# Side-chain changes in a minibinder against a putative exported protein from Aliivibrio

Target, a putative exported protein from Aliivibrio (possibly one domain of it): MKKILLSLSVLLFSANLSAAPMIEKNRVVCDNQKSMKVFLNRKDNGKAKLPSDCKKLDYKRKGKVIKTFPNKGFVEFETKAGQTFYAPTSAVKR

Starting minibinder, 86 residues: SLEEEIEEILEEMAKTFAKIYLELEKRGVSEEEIEAILKEIGKILIKELVKELGIEDAKEFKWVPYDLMERFIDKVEEELAKLASQ

This is the structural model for those sequences.
Amino acid sequence: MKKILLSLSVLLFSANLSAAPMIEKNRVVCDNQKSMKVFLNRKDNGKAKLPSDCKKLDYKRKGKVIKTFPNKGFVEFETKAGQTFYAPTSAVKR
Amino acid sequence: SLEEEIEEILEEMAKTFAKIYLELEKRGVSEEEIEAILKEIGKILIKELVKELGIEDAKEFKWVPYDLMERFIDKVEEELAKLASQ
């Protein structure tokens, strides 16, 4: 009986959590807005060096968007592990 | 290899944490409180793992603990899903 109720509760939470935003592996994120802006304004063919405060992710990040900057093209994202950073709006997979 | 060792450590930790999660849930601890407790302990263990890995590059030191923590959280969730399907 409790396992059935727990399963139903998990289904309700899973429906909400299954829509949780994610930043995929290999997307670029930055720890400040200035560096993210520099990254987004790059005009390159893939040769440009990343800003020093930016990282091409080696692993996906699940979490939530905590603020959007639609006129700048990026969001502030908080991961399940509690890390915060900025990511391109297009990097957010829902 | 080092990556294989890391993967094994994270898998063992995740299996242990999933069992602890279910035991705390059985004892009536709320899901929110269980997650807070286990994330705090997990951060400590991941920091110790990073120290054992000998990471000295300041840029990598900033990102690697969070890479490992995210991998670890995913593995705990996978183990919990396995146990829930039994």

The site combined the target's charged D58–K62 loop, its K80–A81 loop, and strand residues including V29, K55 and Q83. The starting binder met it mainly through helix 3. Nothing here was measured; every structure and outcome is a prediction.

Each step changed the current lead, initially the starting design, and was compared with it. Changed residues are always the binder's.

## Step 1: E70→R, R71→K

In helix 3, E70 lay against target Y59, R61 and A81 and hydrogen-bonded to T79 and the A81 backbone, while R71 rested on target Y59. The variant was predicted to bind far worse, and no reliable complex emerged. A positive charge beside target R61 was a plausible cause.

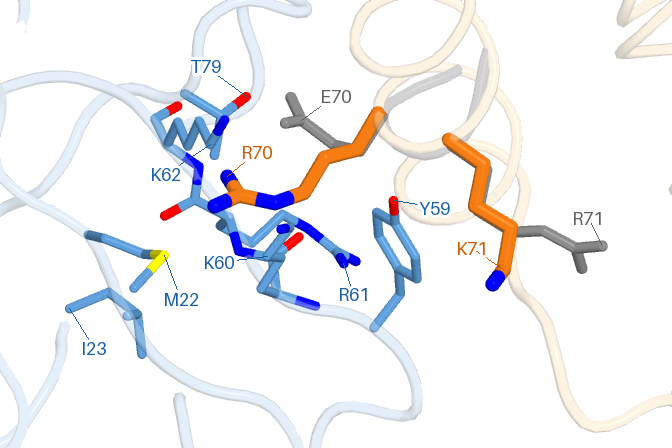
E70→R and R71→K overlaid on the lead's pose near target Y59, R61 and T79, with old side chains gray, new ones orange and target residues blue. The close-ups each come from a single predicted structure, whose polar contacts are dashed; the discussion ignores those that don't recur across predictions.

## Step 2: K59→Q, M69→G, D74→E

Along helix 3, K59 touched target S52 and M69 touched A81. D74 contacted and hydrogen-bonded to target Y59 and formed salt bridges with the target's K60 and K62. These changes were expected to reduce affinity sharply, and the placement became uncertain. Glycine may have destabilized the helix, or the longer glutamate may have fitted the loop poorly.

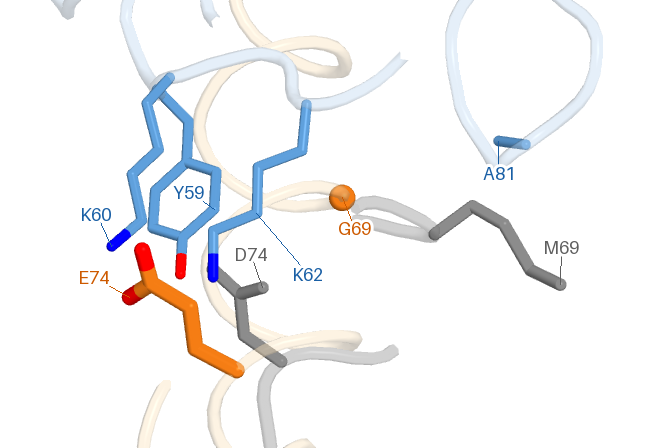
D74→E and M69→G overlaid on the lead's pose, with target Y59, K60, K62 and A81.

## Step 3: K59→Y, K62→A, D74→S

Binder K59 met target S52, binder K62 paired with target D31, and D74 engaged the target's Y59–K62 stretch. The variant underperformed badly in silico, without a dependable pose. Alanine and serine cannot form salt bridges, so lost charge pairing was a likely contributor.

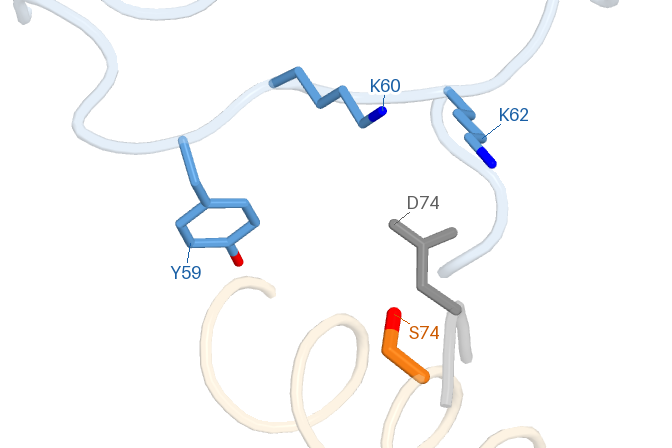
D74→S with target Y59, K60 and K62.

## Step 4: Y66→E, E70→R

Y66, in helix 3, covered target A81 and Q83, one turn from E70 and its hydrogen bonds. The result was a much poorer predicted binder that could not be confidently placed. Both the missing ring and a positive charge near target R61 could have been responsible.

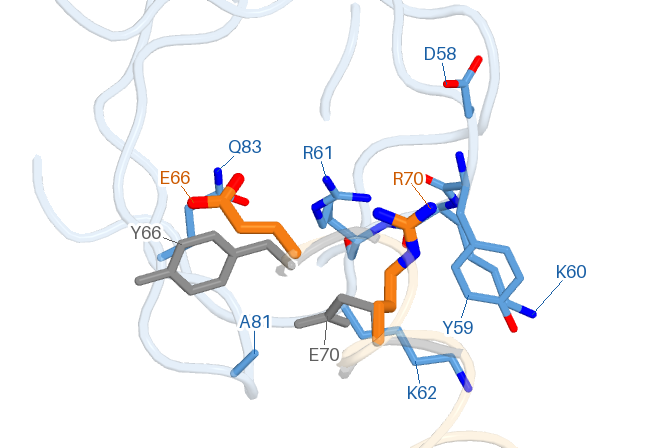
E70→R and Y66→E overlaid on the lead's pose, with target Y59, R61, A81 and Q83.

## Step 5: E31→K, E60→R, E70→P

Binder E31, in helix 2, had no lasting target contact. In helix 3, E60 paired with target K55 and E70 spanned both target loops. Binding was predicted to weaken greatly, and the complex was unresolved. Proline probably disturbed the helix, while arginine would have opposed the charge of target K55.

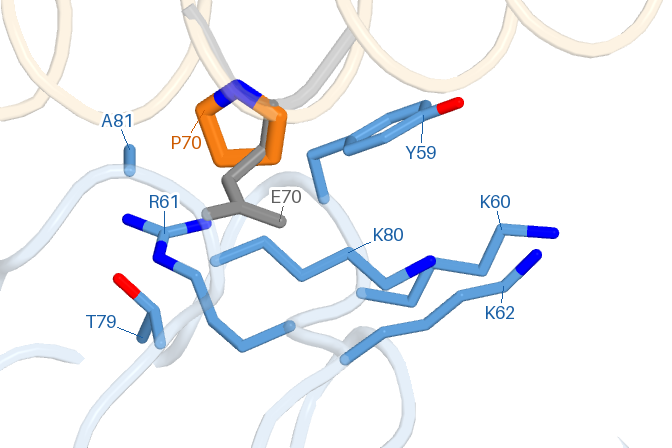
E70→P overlaid on the lead's pose, with target Y59, R61, T79 and A81.

## Step 6: K39→A, Y66→D

K39, in helix 2, hydrogen-bonded to the backbone of target K80, and Y66 lay over target A81 and Q83. Predicted binding was far worse, with no trustworthy arrangement of the chains. A short, charged aspartate seemed a poor substitute for a ring over alanine, though the change at 39 may also have mattered.

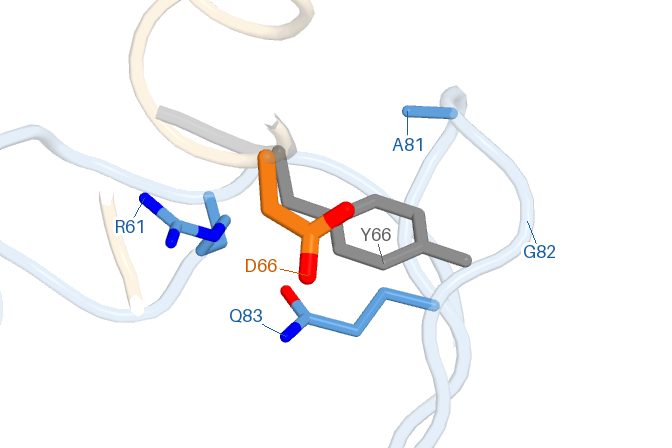
Y66→D overlaid on the lead's pose, with target R61, A81, G82 and Q83.

## Step 7: E31→N, Y66→V, E70→W

Binder E31 lay outside the interface, whereas Y66 and E70 both touched target A81. This combination fell far short of the current lead in silico and gave no credible pose. Valine offered less surface than tyrosine, and tryptophan may have been too bulky between the target's loops.

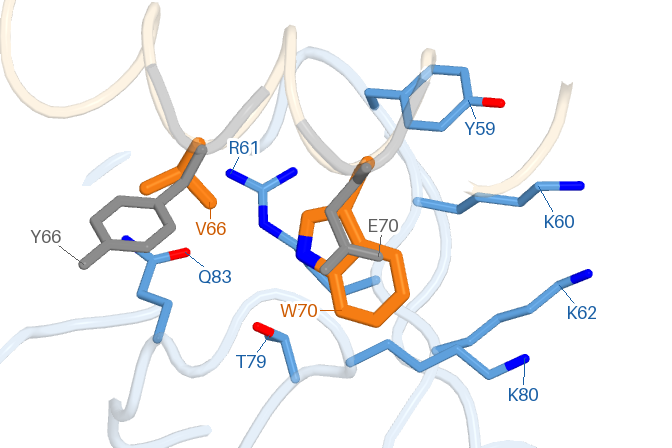
E70→W and Y66→V overlaid on the lead's pose, with target Y59, R61, T79 and Q83.

## Step 8: E31→D, E70→D, R71→M

Binder E31 made no regular contact, while E70 and R71 shared target Y59. A large reduction in affinity was expected, and the docking was unreliable. Position 70 kept its charge but lost reach, and 71 lost its hydrogen-bonding group; their effects could not be separated.

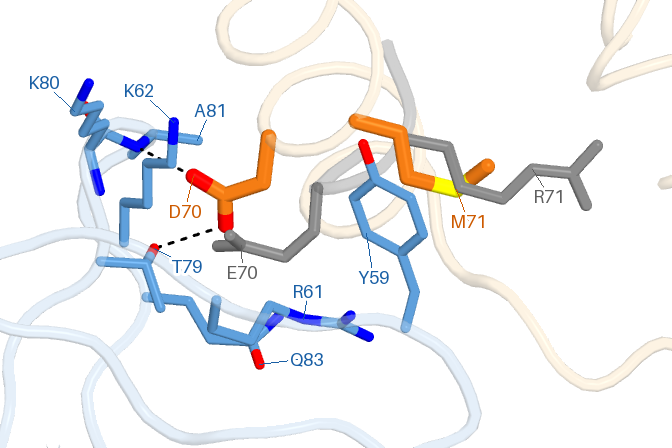
E70→D and R71→M with target Y59, R61, T79 and A81.

## Step 9: K39→F, I44→V

Both positions were in helix 2, where K39 bonded to the target's K80 backbone and I44 had no persistent partner on the target. The variant was predicted to bind better and became the current lead.

F39 settled against target A81. As the pose moved, binder W63 reached target F85, binder K59 and D67 hydrogen-bonded to the backbones of target C54 and Y59 respectively, and D67 no longer sat near the like-charged target D58. Added nonpolar contact and less repulsion plausibly helped, although neither change was tested alone.

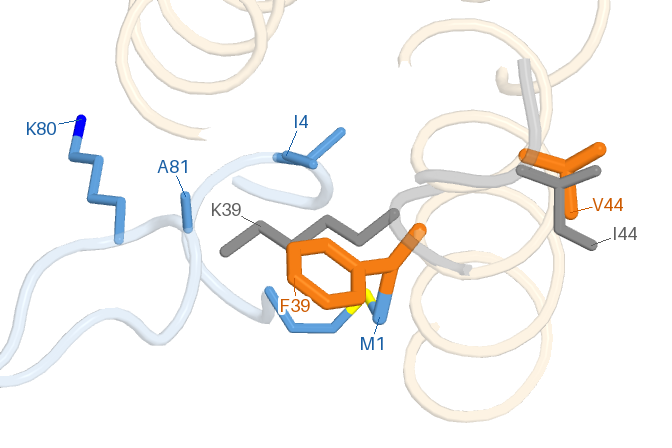
K39→F and I44→V with target M1, I4, K80 and A81.

## Step 10: Y21→V, L80→M

Neither Y21 in helix 1 nor L80 in helix 3 consistently touched the target. The pair was predicted to weaken binding severely, leaving the pose undetermined. Interface contacts did not explain this; the binder's own packing may have suffered.

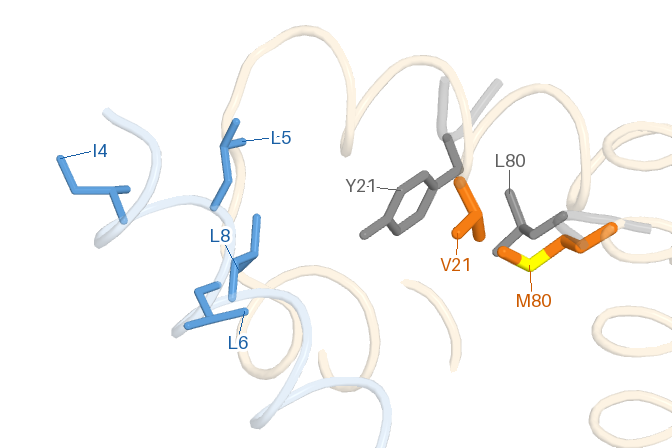
Y21→V and L80→M with target I4, L5, L6 and L8.

## Step 11: M13→I, P65→Y, E70→D

M13 in helix 1 and P65 in helix 3 lacked stable target contacts. E70 touched target Y59, R61 and A81 and hydrogen-bonded to T79 and the K80 and A81 backbones. The variant outperformed the current lead by a wide margin in silico and replaced it.

D70 gave up those hydrogen bonds but stayed against target Y59 and R61, forming a salt bridge with R61. In the shifted pose, binder K59 paired with target D53, Y66 gained contact with target A81, and R71 bonded to the target's D58 backbone. The backbone bonds gained in step 9 disappeared.

I13 and Y65 stayed off the target, though replacing proline may have steadied helix 3. E70→D had also appeared in step 8, with the opposite outcome, so any benefit probably depended on the surrounding sequence, perhaps including R71.

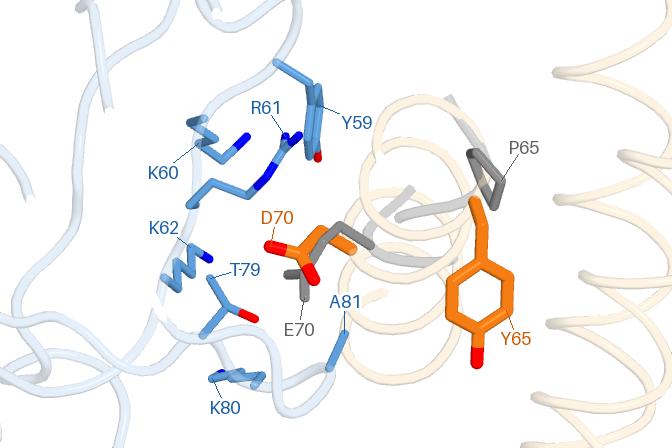
E70→D and P65→Y with target Y59, R61, T79, K80 and A81.

## Step 12: E12→N, L24→M

These helix 1 residues had no sustained contact with the target. Predicted binding was essentially unchanged, and the step 11 design remained the current lead. The pose moved, but neither replacement joined the interface, which likely explained the indifference.

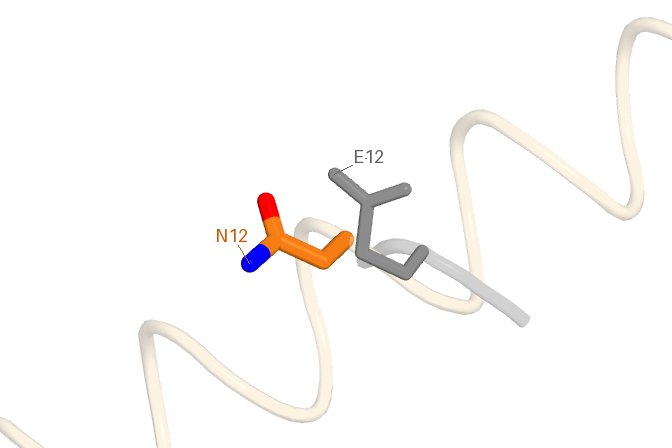
E12→N, with no target residue near enough to be drawn.

## Step 13: E31→D, E56→K, D67→T

Binder E31 and the loop residue E56 were outside the interface, while D67 in helix 3 formed a salt bridge with target R61. The variant performed about equally in silico and was not kept.

T67 touched target Y59 and hydrogen-bonded to R61. D70 moved from target Y59 toward T79, K80 and A81, and R71 lost its backbone bond. The gains and losses apparently balanced.

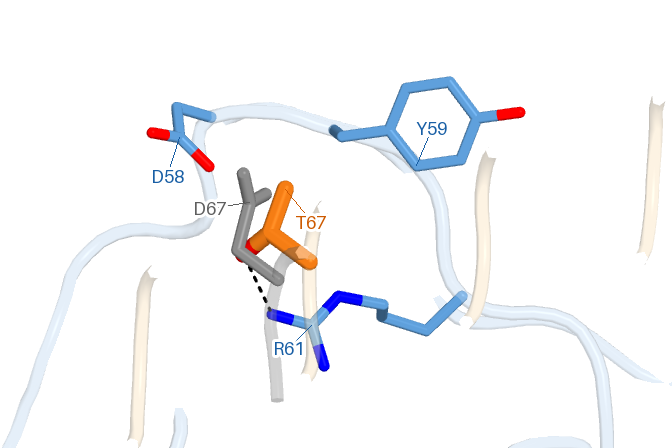
D67→T with target D58, Y59 and R61.

## Step 14: E35→Q, D74→Q, E77→D

E35 in helix 2 grazed target F13. D74 held target Y59 and K60, and E77, also in helix 3, touched target L17 and paired with K80. This was a far poorer predicted binder.

Q35 lost contact, Q74 only brushed target K60, and D77 kept its salt bridge but left L17. In the altered pose, D70 also left target Y59 and R71 lost its backbone bond. New contacts from D67 to target R61 and D70 to target T79 apparently could not offset the looser hold on Y59 and K60.

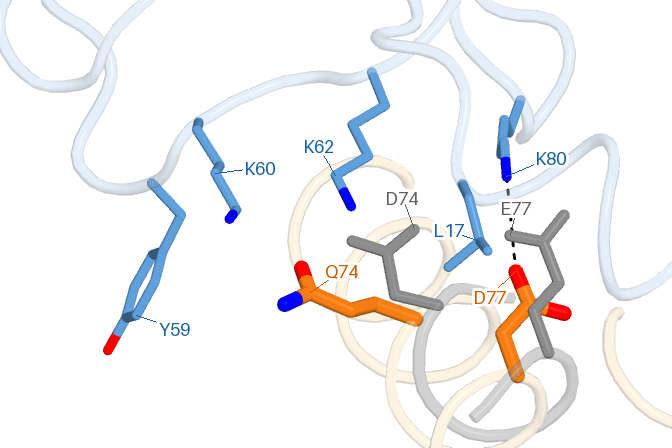
D74→Q and E77→D with target L17, Y59, K60 and K80.

## Step 15: E11→Q, K51→R, A84→R

These positions, in helices 1, 2 and 3 respectively, had no regular target partners. Affinity was expected to stay about the same, so the current lead stood. Despite a shift in pose, the new side chains also stayed clear of the target, consistent with tolerant positions.

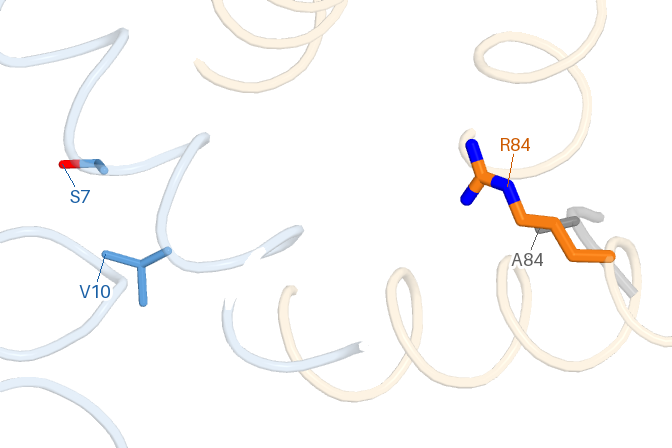
A84→R with target S7 and V10.

## Step 16: K62→R, Y66→H, R71→S

Binder K62 paired with target D31, Y66 covered target A81 and Q83, and R71 met target Y59 and the D58 backbone. The variant was predicted to bind much worse, with no convincing complex. Arginine preserved the charge at 62, making the smaller ring at 66 and the lost reach at 71 likelier causes.

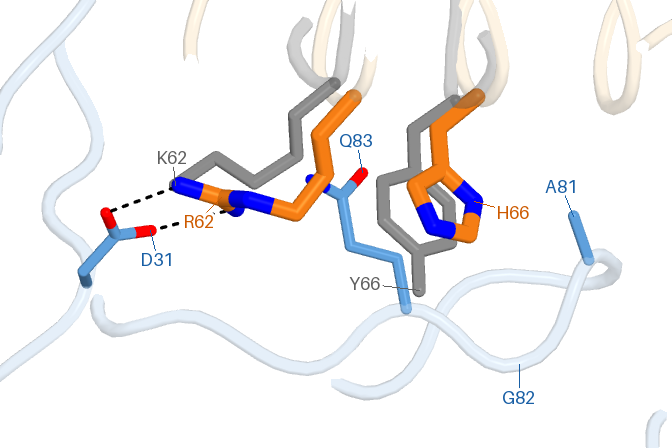
Y66→H and K62→R with target D31, A81, G82 and Q83.

## Step 17: E31→Y, F39→Y

In helix 2, E31 was free of the target and F39 leaned on target A81. The changes were predicted to leave binding much as it was and were not carried forward. With the pose adjusted, Y31 skimmed target L12, while Y39 kept the A81 contact and added a hydrogen bond to its backbone. Either ring seemed adequate at 39.

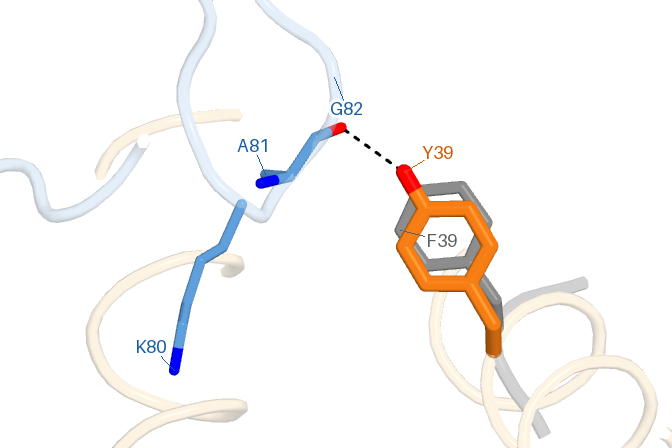
F39→Y with target K80, A81 and G82.

## Step 18: W63→Y, D70→L, L80→F

In helix 3, W63 lay across target V29, K55, Q83 and F85, D70 engaged target Y59 and R61, and L80 had no lasting target contact. The variant underperformed heavily in silico and could not be reliably positioned. A smaller ring, a lost salt bridge or disturbed internal packing could each have contributed.

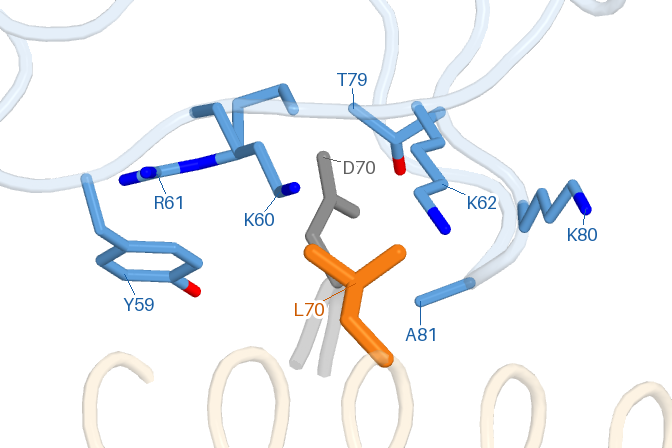
D70→L with target Y59, R61, T79 and A81.

## The final design

The best design came from step 11 and carried M13→I, K39→F, I44→V, P65→Y and E70→D. It was predicted to bind far better than the start, with a confidently modelled interface.

Final sequence: SLEEEIEEILEEIAKTFAKIYLELEKRGVSEEEIEAILFEIGKVLIKELVKELGIEDAKEFKWVYYDLMDRFIDKVEEELAKLASQ

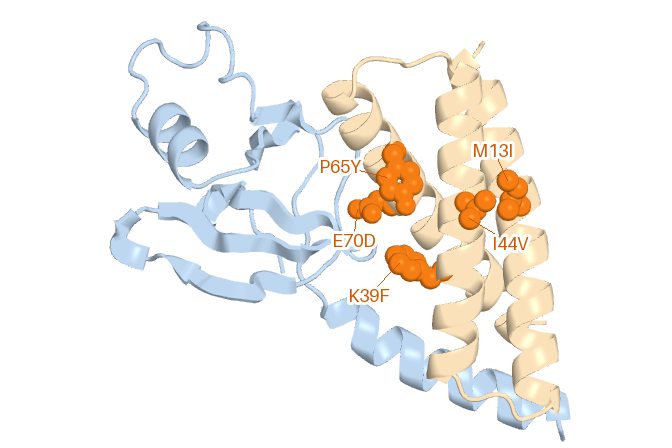
The whole final complex, with the target pale blue, the binder pale orange and side chains that differ from the start as orange spheres.

## What this target wants

The predictions favored acidic binder residues facing the target's basic loops: D70 at R61, D74 at K60 and Y59, and E77 at K80. Binder position 67 met target R61 with either aspartate or threonine. Positive side chains complemented the acidic sites, with binder K59 at target D53, binder K62 at target D31, and R71 reaching the target's D58 backbone beside Y59.

Nonpolar contact came from binder W63 on the target's strands, and from Y66, M69, I73 and phenylalanine or tyrosine at 39 around target A81. A proline-free position 65 accompanied the largest predicted gain.

The predictions argued against non-acidic residues at binder position 70, against replacing Y66, R71 or D74, and for caution at W63, Y21 and L80. Every step combined changes, so these preferences remained inferences about individual positions.